# Shaping a nanobody against an isochorismatase-like protein

The surface covered by this nanobody was a patchwork of short helices and loops, mixing oily and aromatic side chains with charged ones. It belonged to an isochorismatase-like domain-containing protein from Methanomassiliicoccales. All structures and binding outcomes described here were computed, not measured.

Target sequence: MSDWAVPEKDERDLALVVVDMQNKFFAGADAALTEERTRHLQGIAKAVDMFHAAGRQVIFVLYDGVTHYMDGNTAEGDAIVSGIDARPDDIYVHKYHMNSFLNTCLEDAVRSMGCDTVLLCGMITEFCVMATYWGASDHRLSAFLMKDALISSDPKHTPMFMELCRNYDFGELELNLSKTHPEKPKDPLADYIRKKYPANGTH

Starting nanobody: EVQLVESGGGLVQTGDSLRLSCAASGSISFGYVMAWFRQAPGKQRELVARVLGDGKIDYADFAKVRFTISRDTAKQTVYLQMSSLRPEDTAVYYCAVVWYIFEYWGQGTQVTVSS

Folding the sequences together gives this model.
């Protein structure tokens, strides 16, 4: 008899994936959205800090698609916004489409950290974040949204996706990080199979 | 879902001025680039001027002296003031907006400068 248990939130091996938090997307933003944007930016920064405090790398996904003629692509524009503690030893994934898994190393990055679940934060909720959320299933990864750490084009949109999709709040994240210790696998595929189908449940 | 409405084109004489307008409808919540391009018959589309998300302005060399781009952020509208028009300025003028990862184009407005 299979002893398949869906992992509890406090037992999942989470990889924090920060989507598209680049300066070029924030220039000239409507002042009416500044307070809402600021609150969620603080949530993203807090999630990053919590993973770092737990001794974990964070995955930053950067959009490098060519909108070309008109966005003034610069190193400053492409860089991660101030207020997020992106470190040289974190993981950086460059993408050209909405789905962060499409033609990227994102799955390999998640597996290399010993993780089986992605925790998504960043922007824009209804576009690249949700494309990545649903993209995870094609890679046999679980996905969750990080509450209060998602920036949408309209503040009404993120609550709708929080209702539809699995998510963590900060209390649940704190508990998870205190209890989990993802181990980098020697052979990621073999390790994944061993976790899913243990030879017996006693050891 | 972002739509661009261009206006202000027409037939004018050498030396005249025209002001083109382009209003963007729809939700643009983050920084965006607004630009004017033009395409003369038998030529490739070329940048005229653009306003970057931080408000910096770039002009093509041919436009630096005679054309001025400006933006009204409250109306999500970009303008191109064209002065001392010449027959070689005859083209379809296109408005473009880049928002987040998206690129939008207007349908164009004809400017014809007669000698």
């Amino acid at each position: 008899m299979s002893d398949w248990a869906v992992p509890e939130k406090d037992e999942r091996d989470l990889a924090l994936v920060v989507v598209d938090m680049q300066n070029k997307f924030f220039a000239g933003a409507d002042a009416a959205l500044t307070e809402e944007r600021t609150r969620h930016l603080q949530g993203i920064a807090k999630a990053v800090d919590m993973f770092h405090a737990a001794g974990r790398q964070v995955i930053f996904v950067l959009y490098d698609g060519v909108t070309h003629y008109m966005d003034g692509n610069t190193a400053e524009g492409d860089a991660i916004v101030s207020g997020i503690d992106a470190r040289p030893d974190d993981i950086y994934v460059h993408k050209y489409h909405m789905n962060s898994f499409l033609n990227t190393c994102l799955e390999d990055a998640v597996r290399s950290m010993g993780c089986d679940t992605v925790l998504l934060c960043g922007m824009i909720t209804e576009f690249c974040v949700m494309a990545t959320y649903w993209g995870a299933s094609d890679h046999r990864l679980s996905a969750f949204l990080m509450k209060d750490a998602l920036i949408s084009s309209d503040p009404k949109h993120t609550p709708m996706f929080m209702e539809l999709c699995r998510n963590y709040d900060f209390g649940e994240l704190e508990l998870n990080l205190s209890k989990t210790h993802p181990e980098k696998p020697k052979d990621p595929l073999a390790d994944y199979i061993r976790k899913k189908y243990p030879a017996n449940g006693t050891h | 879902e972002v739509q661009l409405v261009e206006s202000g084109g027409g037939l004018v004489q050498t030396g005249d001025s025209l002001r083109l307008s382009c209003a963007a409808s729809g939700s643009i919540s983050f920084g965006y680039v607004m630009a004017w391009f033009r395409q003369a018959p038998g030529k490739q589309r070329e940048l005229v001027a653009r306003v970057l998300g931080d408000g910096k302005i770039d002009y093509a060399d041919f436009a630096k002296v005679r054309f001025t781009i400006s933006r009204d952020t409250a109306k999500q509208t970009v303008y191109l003031q064209m002065s001392s028009l010449r027959p070689e300025d005859t083209a379809v003028y296109y408005c473009a907006v880049v928002w987040y990862i998206f690129e939008y184009w207007g349908q164009g407005t004809q400017v014809t400068v007669s000698s």

Residues are numbered sequentially along each chain, not by an antibody scheme. Every mutation was made in the binder, on the current lead, which at first was the starting design.

## The CDR3 pocket and CDR1

Judged against the starting design, the S27K+Y100A variant's predicted hold was far looser. Binder Ser27 had no steady contact, but Tyr100 sat among target Phe25, Met123, Ile124, Phe127 and Cys128, hydrogen-bonding to Asp20 and the backbone of Met123 and Ile124. No reliable binding position emerged, probably because alanine could not fill this pocket.

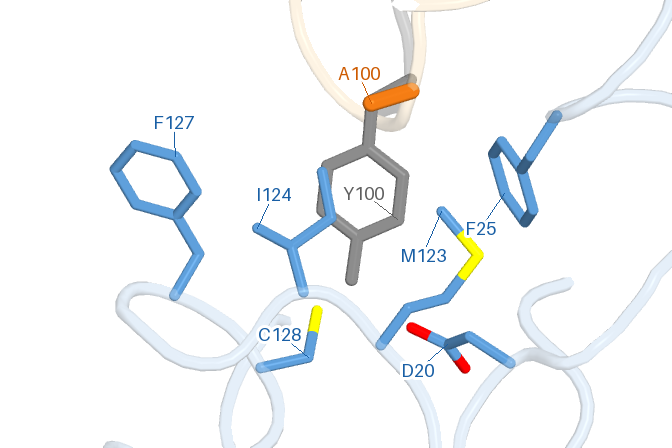
Y100A, with the old side chain gray, the new one orange, and target residues including Asp20, Phe25 and Phe127 blue. The close-ups each come from a single predicted structure, whose polar contacts are dashed; the text follows the consensus of the predictions, so the two can differ.

V33Y+Y100V was predicted to render the binder far less potent. Binder Val33 had touched target Met70, and the variant could not be placed with confidence. Valine at 100 kept an oily character without tyrosine's reach or hydroxyl, though added bulk at 33 may also have mattered.

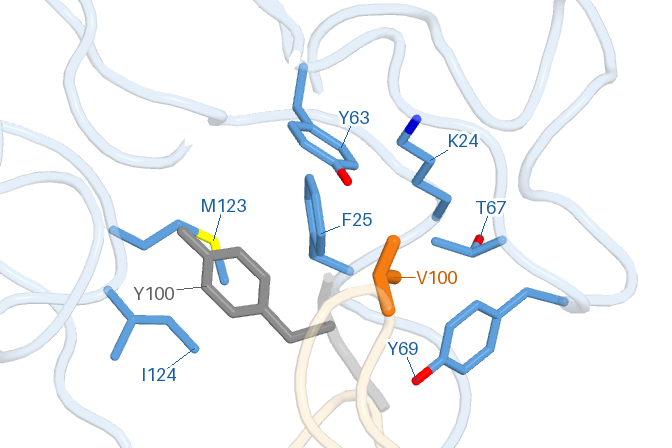
Y100V with target Phe25, Tyr63, Met123 and Ile124.

## Around target Asp71, Arg37 and Lys24

For S29H+V98R, predicted binding was higher, and the variant became the current lead. In CDR3, Arg98 kept valine's contacts with target Thr67 and Met70 while adding a salt bridge to Asp71 and a hydrogen bond to the Lys24 backbone. In CDR1, His29 still touched target Ser153 but lacked serine's hydrogen bond. Arginine seemed the likelier contributor, although it was not tested alone.

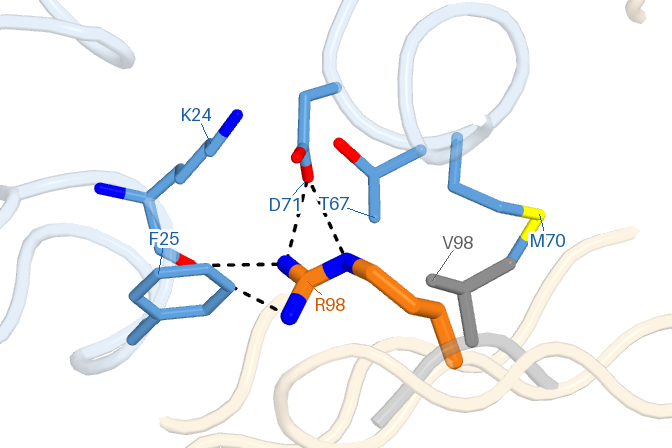
V98R with target Lys24, Met70 and Asp71.

F30D+G53Y amounted to a large upgrade in modelled binding, and both mutations were carried forward. Binder Phe30 had lain against target Arg37 and several hydrophobic residues; aspartate traded those contacts for a salt bridge to Arg37. In CDR2, Gly53 had only grazed target Ala27, whereas tyrosine rested on Asn23, Lys24 and Gly77 and hydrogen-bonded to the Gly77 backbone. Charge pairing, wider coverage or both could explain the gain.

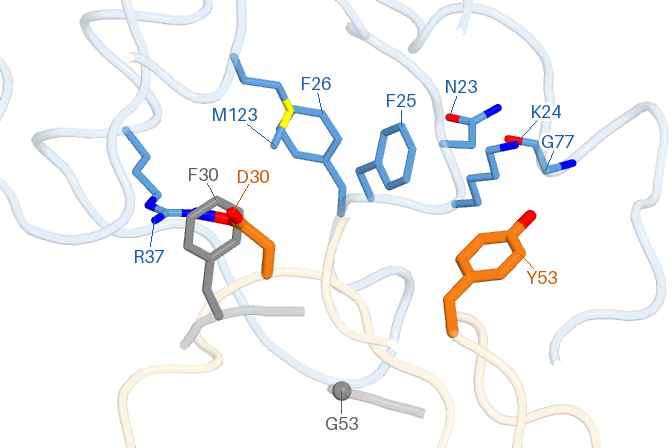
F30D+G53Y with target Asn23, Lys24, Arg37 and Gly77.

Against this new lead, the computed hold of G31R+Y53F was far looser. Binder Gly31 had shared a backbone hydrogen bond with target Phe25; arginine lost it and brought a positive charge close to target Arg37. Binder Phe53 gave up the bond to target Gly77, and a new backbone bond to Gly28 apparently did not compensate.

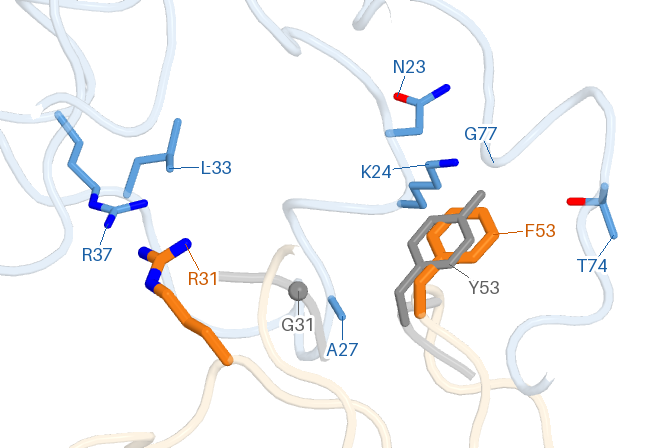
G31R+Y53F with target Lys24, Arg37 and Gly77.

G31L+A35E left the binder far less potent in the prediction. Binder Leu31 touched target Arg37 but again lacked the bond to Phe25, suggesting that even an uncharged side chain fitted poorly here. Binder Glu35, replacing an alanine without steady contacts, merely brushed target Tyr69, and the nanobody shifted.

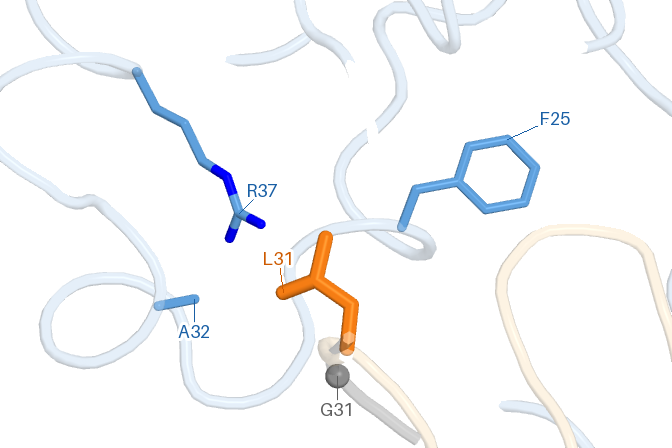
G31L with target Phe25, Ala32 and Arg37, the old binder overlaid on the new pose.

## Around target Met98 and Met70

For I101V+F102Y, computed binding was much lower. In CDR3, the shorter Val101 kept target Tyr63 but lost Phe25 and Met98, while Tyr102 kept target Phe127 but also lost Met98. This hydrophobic patch seemed to suit the original nonpolar pair.

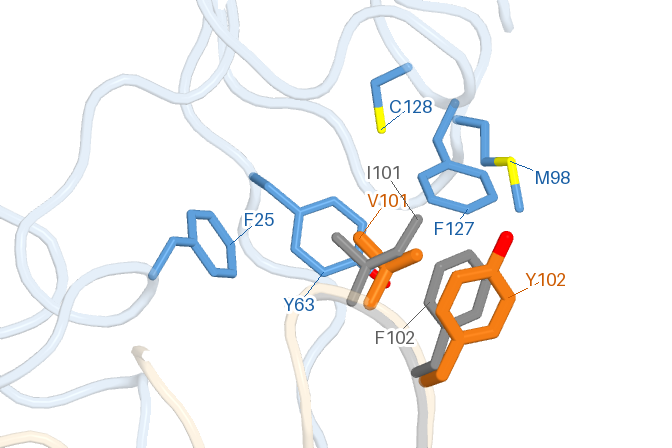
I101V+F102Y with target Phe25, Tyr63, Met98 and Phe127.

H29S+A35V was a downgrade to predicted binding. Binder position 29 made only glancing contacts with either residue. Val35 reached target Met70, but binder Phe37 and Arg50 stopped resting against that methionine, so the new contact may have displaced better ones.

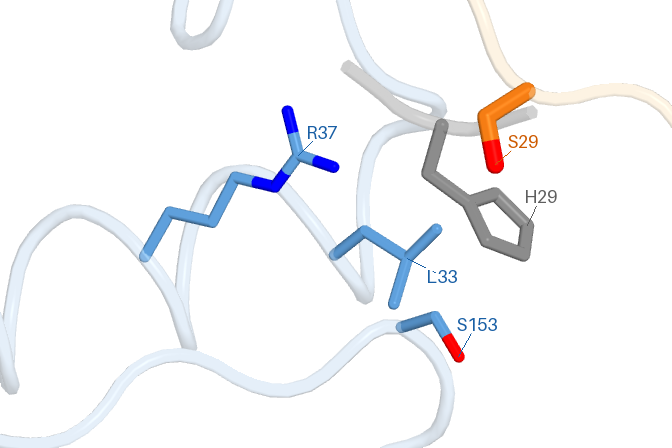
H29S with target Leu33, Arg37 and Ser153.

## CDR2 and the aromatic tip of CDR3

Compared with the current lead, Y53Q+G55R had a far looser modelled hold. Binder Gln53 touched target Gly28 in place of Asn23, Lys24 and Gly77. Binder Gly55 had grazed target Asp30, yet arginine found no steady partner. The nanobody moved, perhaps for want of the ring at 53.

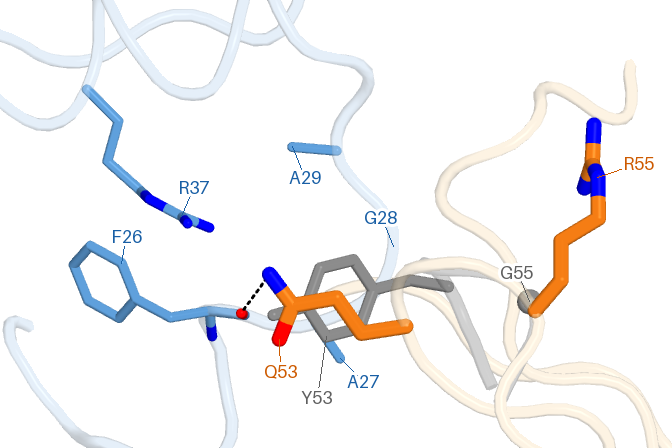
Y53Q+G55R with target Phe26, Ala27 and Gly28, the old binder overlaid on the new pose.

L52P+Y100G was computed to make the binder much less potent, with no dependable pose. Glycine removed the pocket-filling side chain altogether. Proline replaced a leucine that had leaned on target Asp71, and may also have strained CDR2.

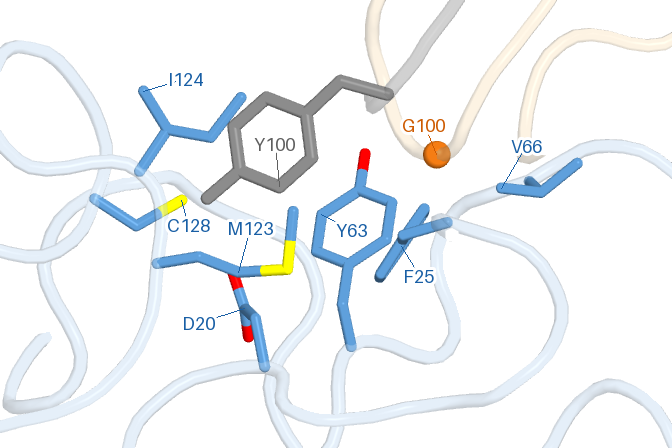
Y100G with target Asp20, Phe25 and Met123, the variant overlaid on the earlier pose.

For D30K+F102S, expected binding was much lower. Reversing the charge at binder position 30 broke the salt bridge to target Arg37 and left lysine against Gly28. Binder Ser102 kept neither of phenylalanine's contacts, with target Met98 and Phe127. Either loss could have been costly.

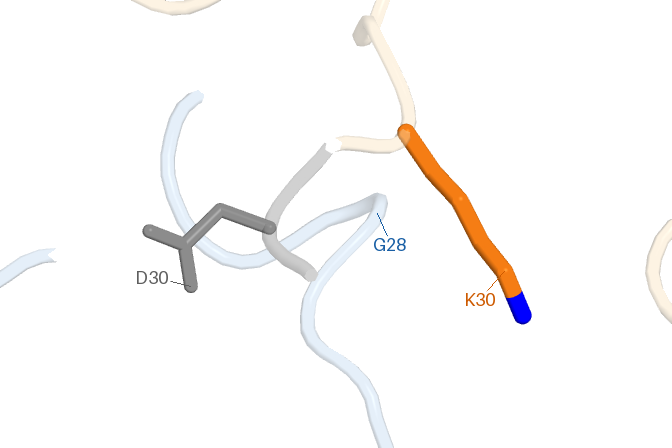
D30K with target Gly28, the old binder overlaid on the new pose.

L52G+W99S came out as a downgrade to modelled binding. Binder Gly52 lost target Asp71, and Ser99 lost tryptophan's contacts with target Ile124, Phe127 and Ser153. The setback was milder than in variants lacking binder Tyr100, suggesting supporting roles for these two positions.

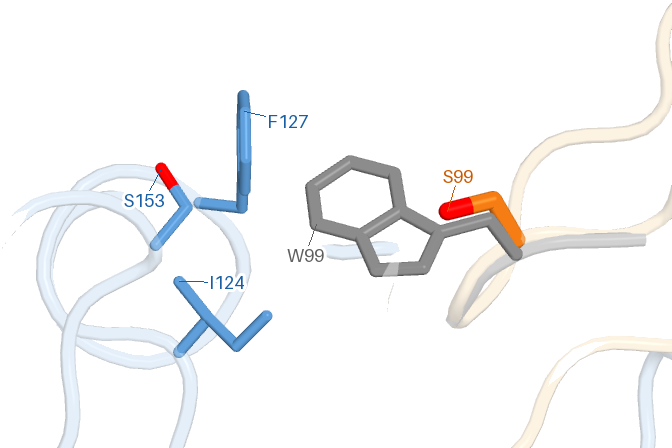
W99S with target Ile124, Phe127 and Ser153.

## CDR3 beside target Tyr69, and the middle of CDR1

Judged against the current lead, the predicted hold of Y100K+E103S was far looser, and its placement was uncertain. Lysine offered length but no ring, and its charge probably suited the largely oily pocket poorly despite target Asp20. Serine also replaced binder Glu103, which had hydrogen-bonded to target Thr67 and Tyr69.

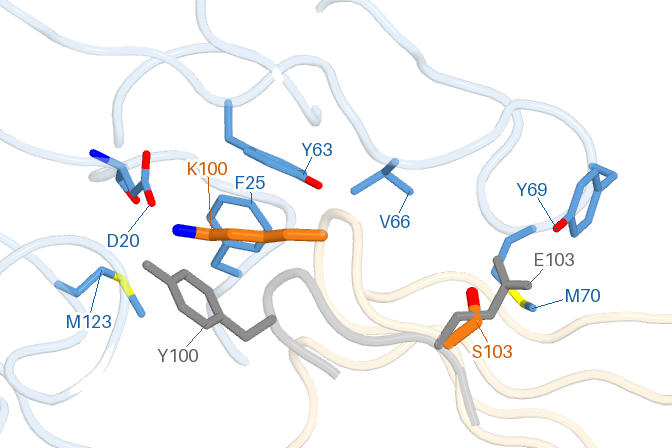
Y100K+E103S with target Asp20, Phe25 and Tyr69, the variant overlaid on the earlier pose.

G31N+R98H was predicted to render the binder far less potent. Binder Asn31 still hydrogen-bonded to the target Phe25 backbone. His98, however, touched only target Tyr69, losing arginine's links to Asp71 and Lys24 as the nanobody shifted. Histidine, shorter and mostly neutral, was plausibly a poor substitute.

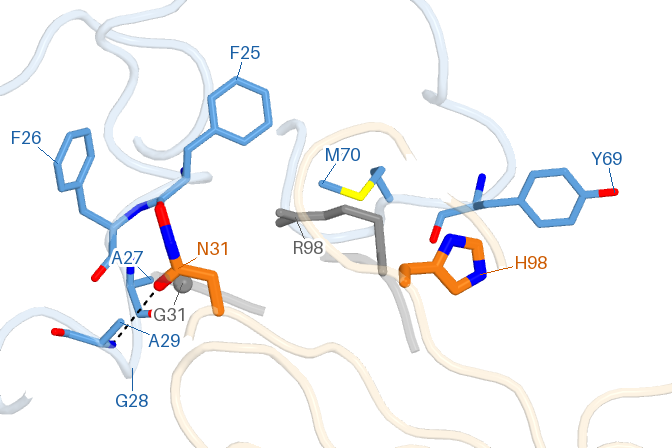
G31N+R98H with target Phe25, Phe26, Tyr69 and Met70.

For D30N+E103D, computed binding was much lower. Neutral binder Asn30 lost the salt bridge to target Arg37, and the shorter Asp103 kept target Met70 but lost the hydrogen bonds to Thr67 and Tyr69. Even conservative mutations, it seemed, could remove a needed charge or reach.

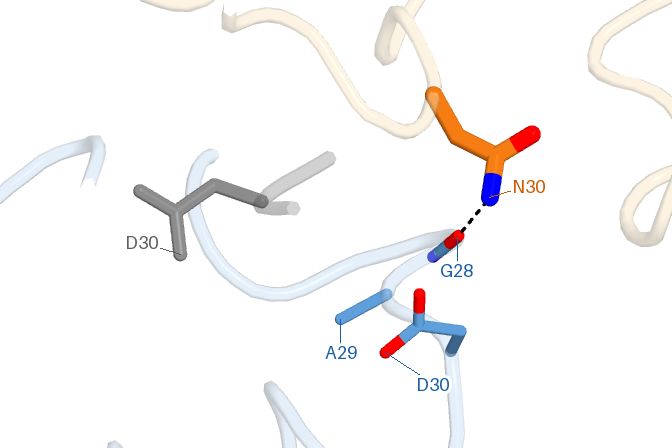
D30N with target Gly28, Ala29 and Asp30, the old binder overlaid on the new pose.

## The whole interface

The best design carried S29H+F30D+G53Y+V98R. It was predicted to bind far better than the start, with a confidently modelled interface.

Final nanobody: EVQLVESGGGLVQTGDSLRLSCAASGSIHDGYVMAWFRQAPGKQRELVARVLYDGKIDYADFAKVRFTISRDTAKQTVYLQMSSLRPEDTAVYYCAVRWYIFEYWGQGTQVTVSS

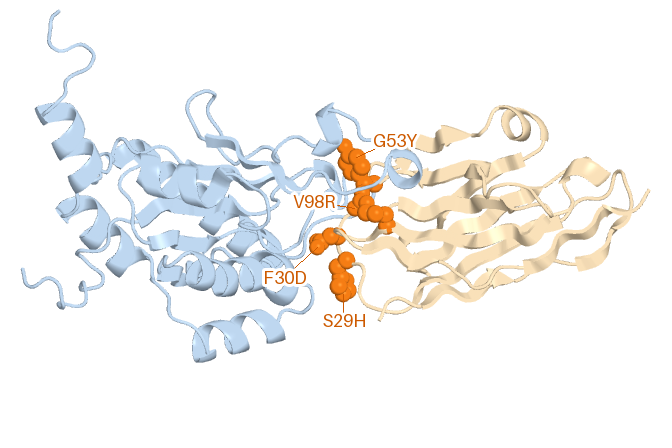
The final complex, with the target pale blue, the binder pale orange and the mutated side chains as orange spheres.

Because mutations came in pairs, the preferences at single positions remained inferences. The predictions favored a binder with Tyr100 in the pocket at target Asp20, flanked by the large hydrophobic Trp99, Ile101 and Phe102. Around that core they favored an acid at 30 facing target Arg37, arginine at 98 facing target Asp71, and glutamate at 103 reaching target Thr67 and Tyr69. In CDR2, leucine at 52 and tyrosine at 53 extended the interface.

The predictions argued against replacing binder Tyr100, trimming its hydrophobic neighbours, enlarging Gly31 or Ala35, removing or reversing the charge at 30, and shortening the side chains at 98 and 103.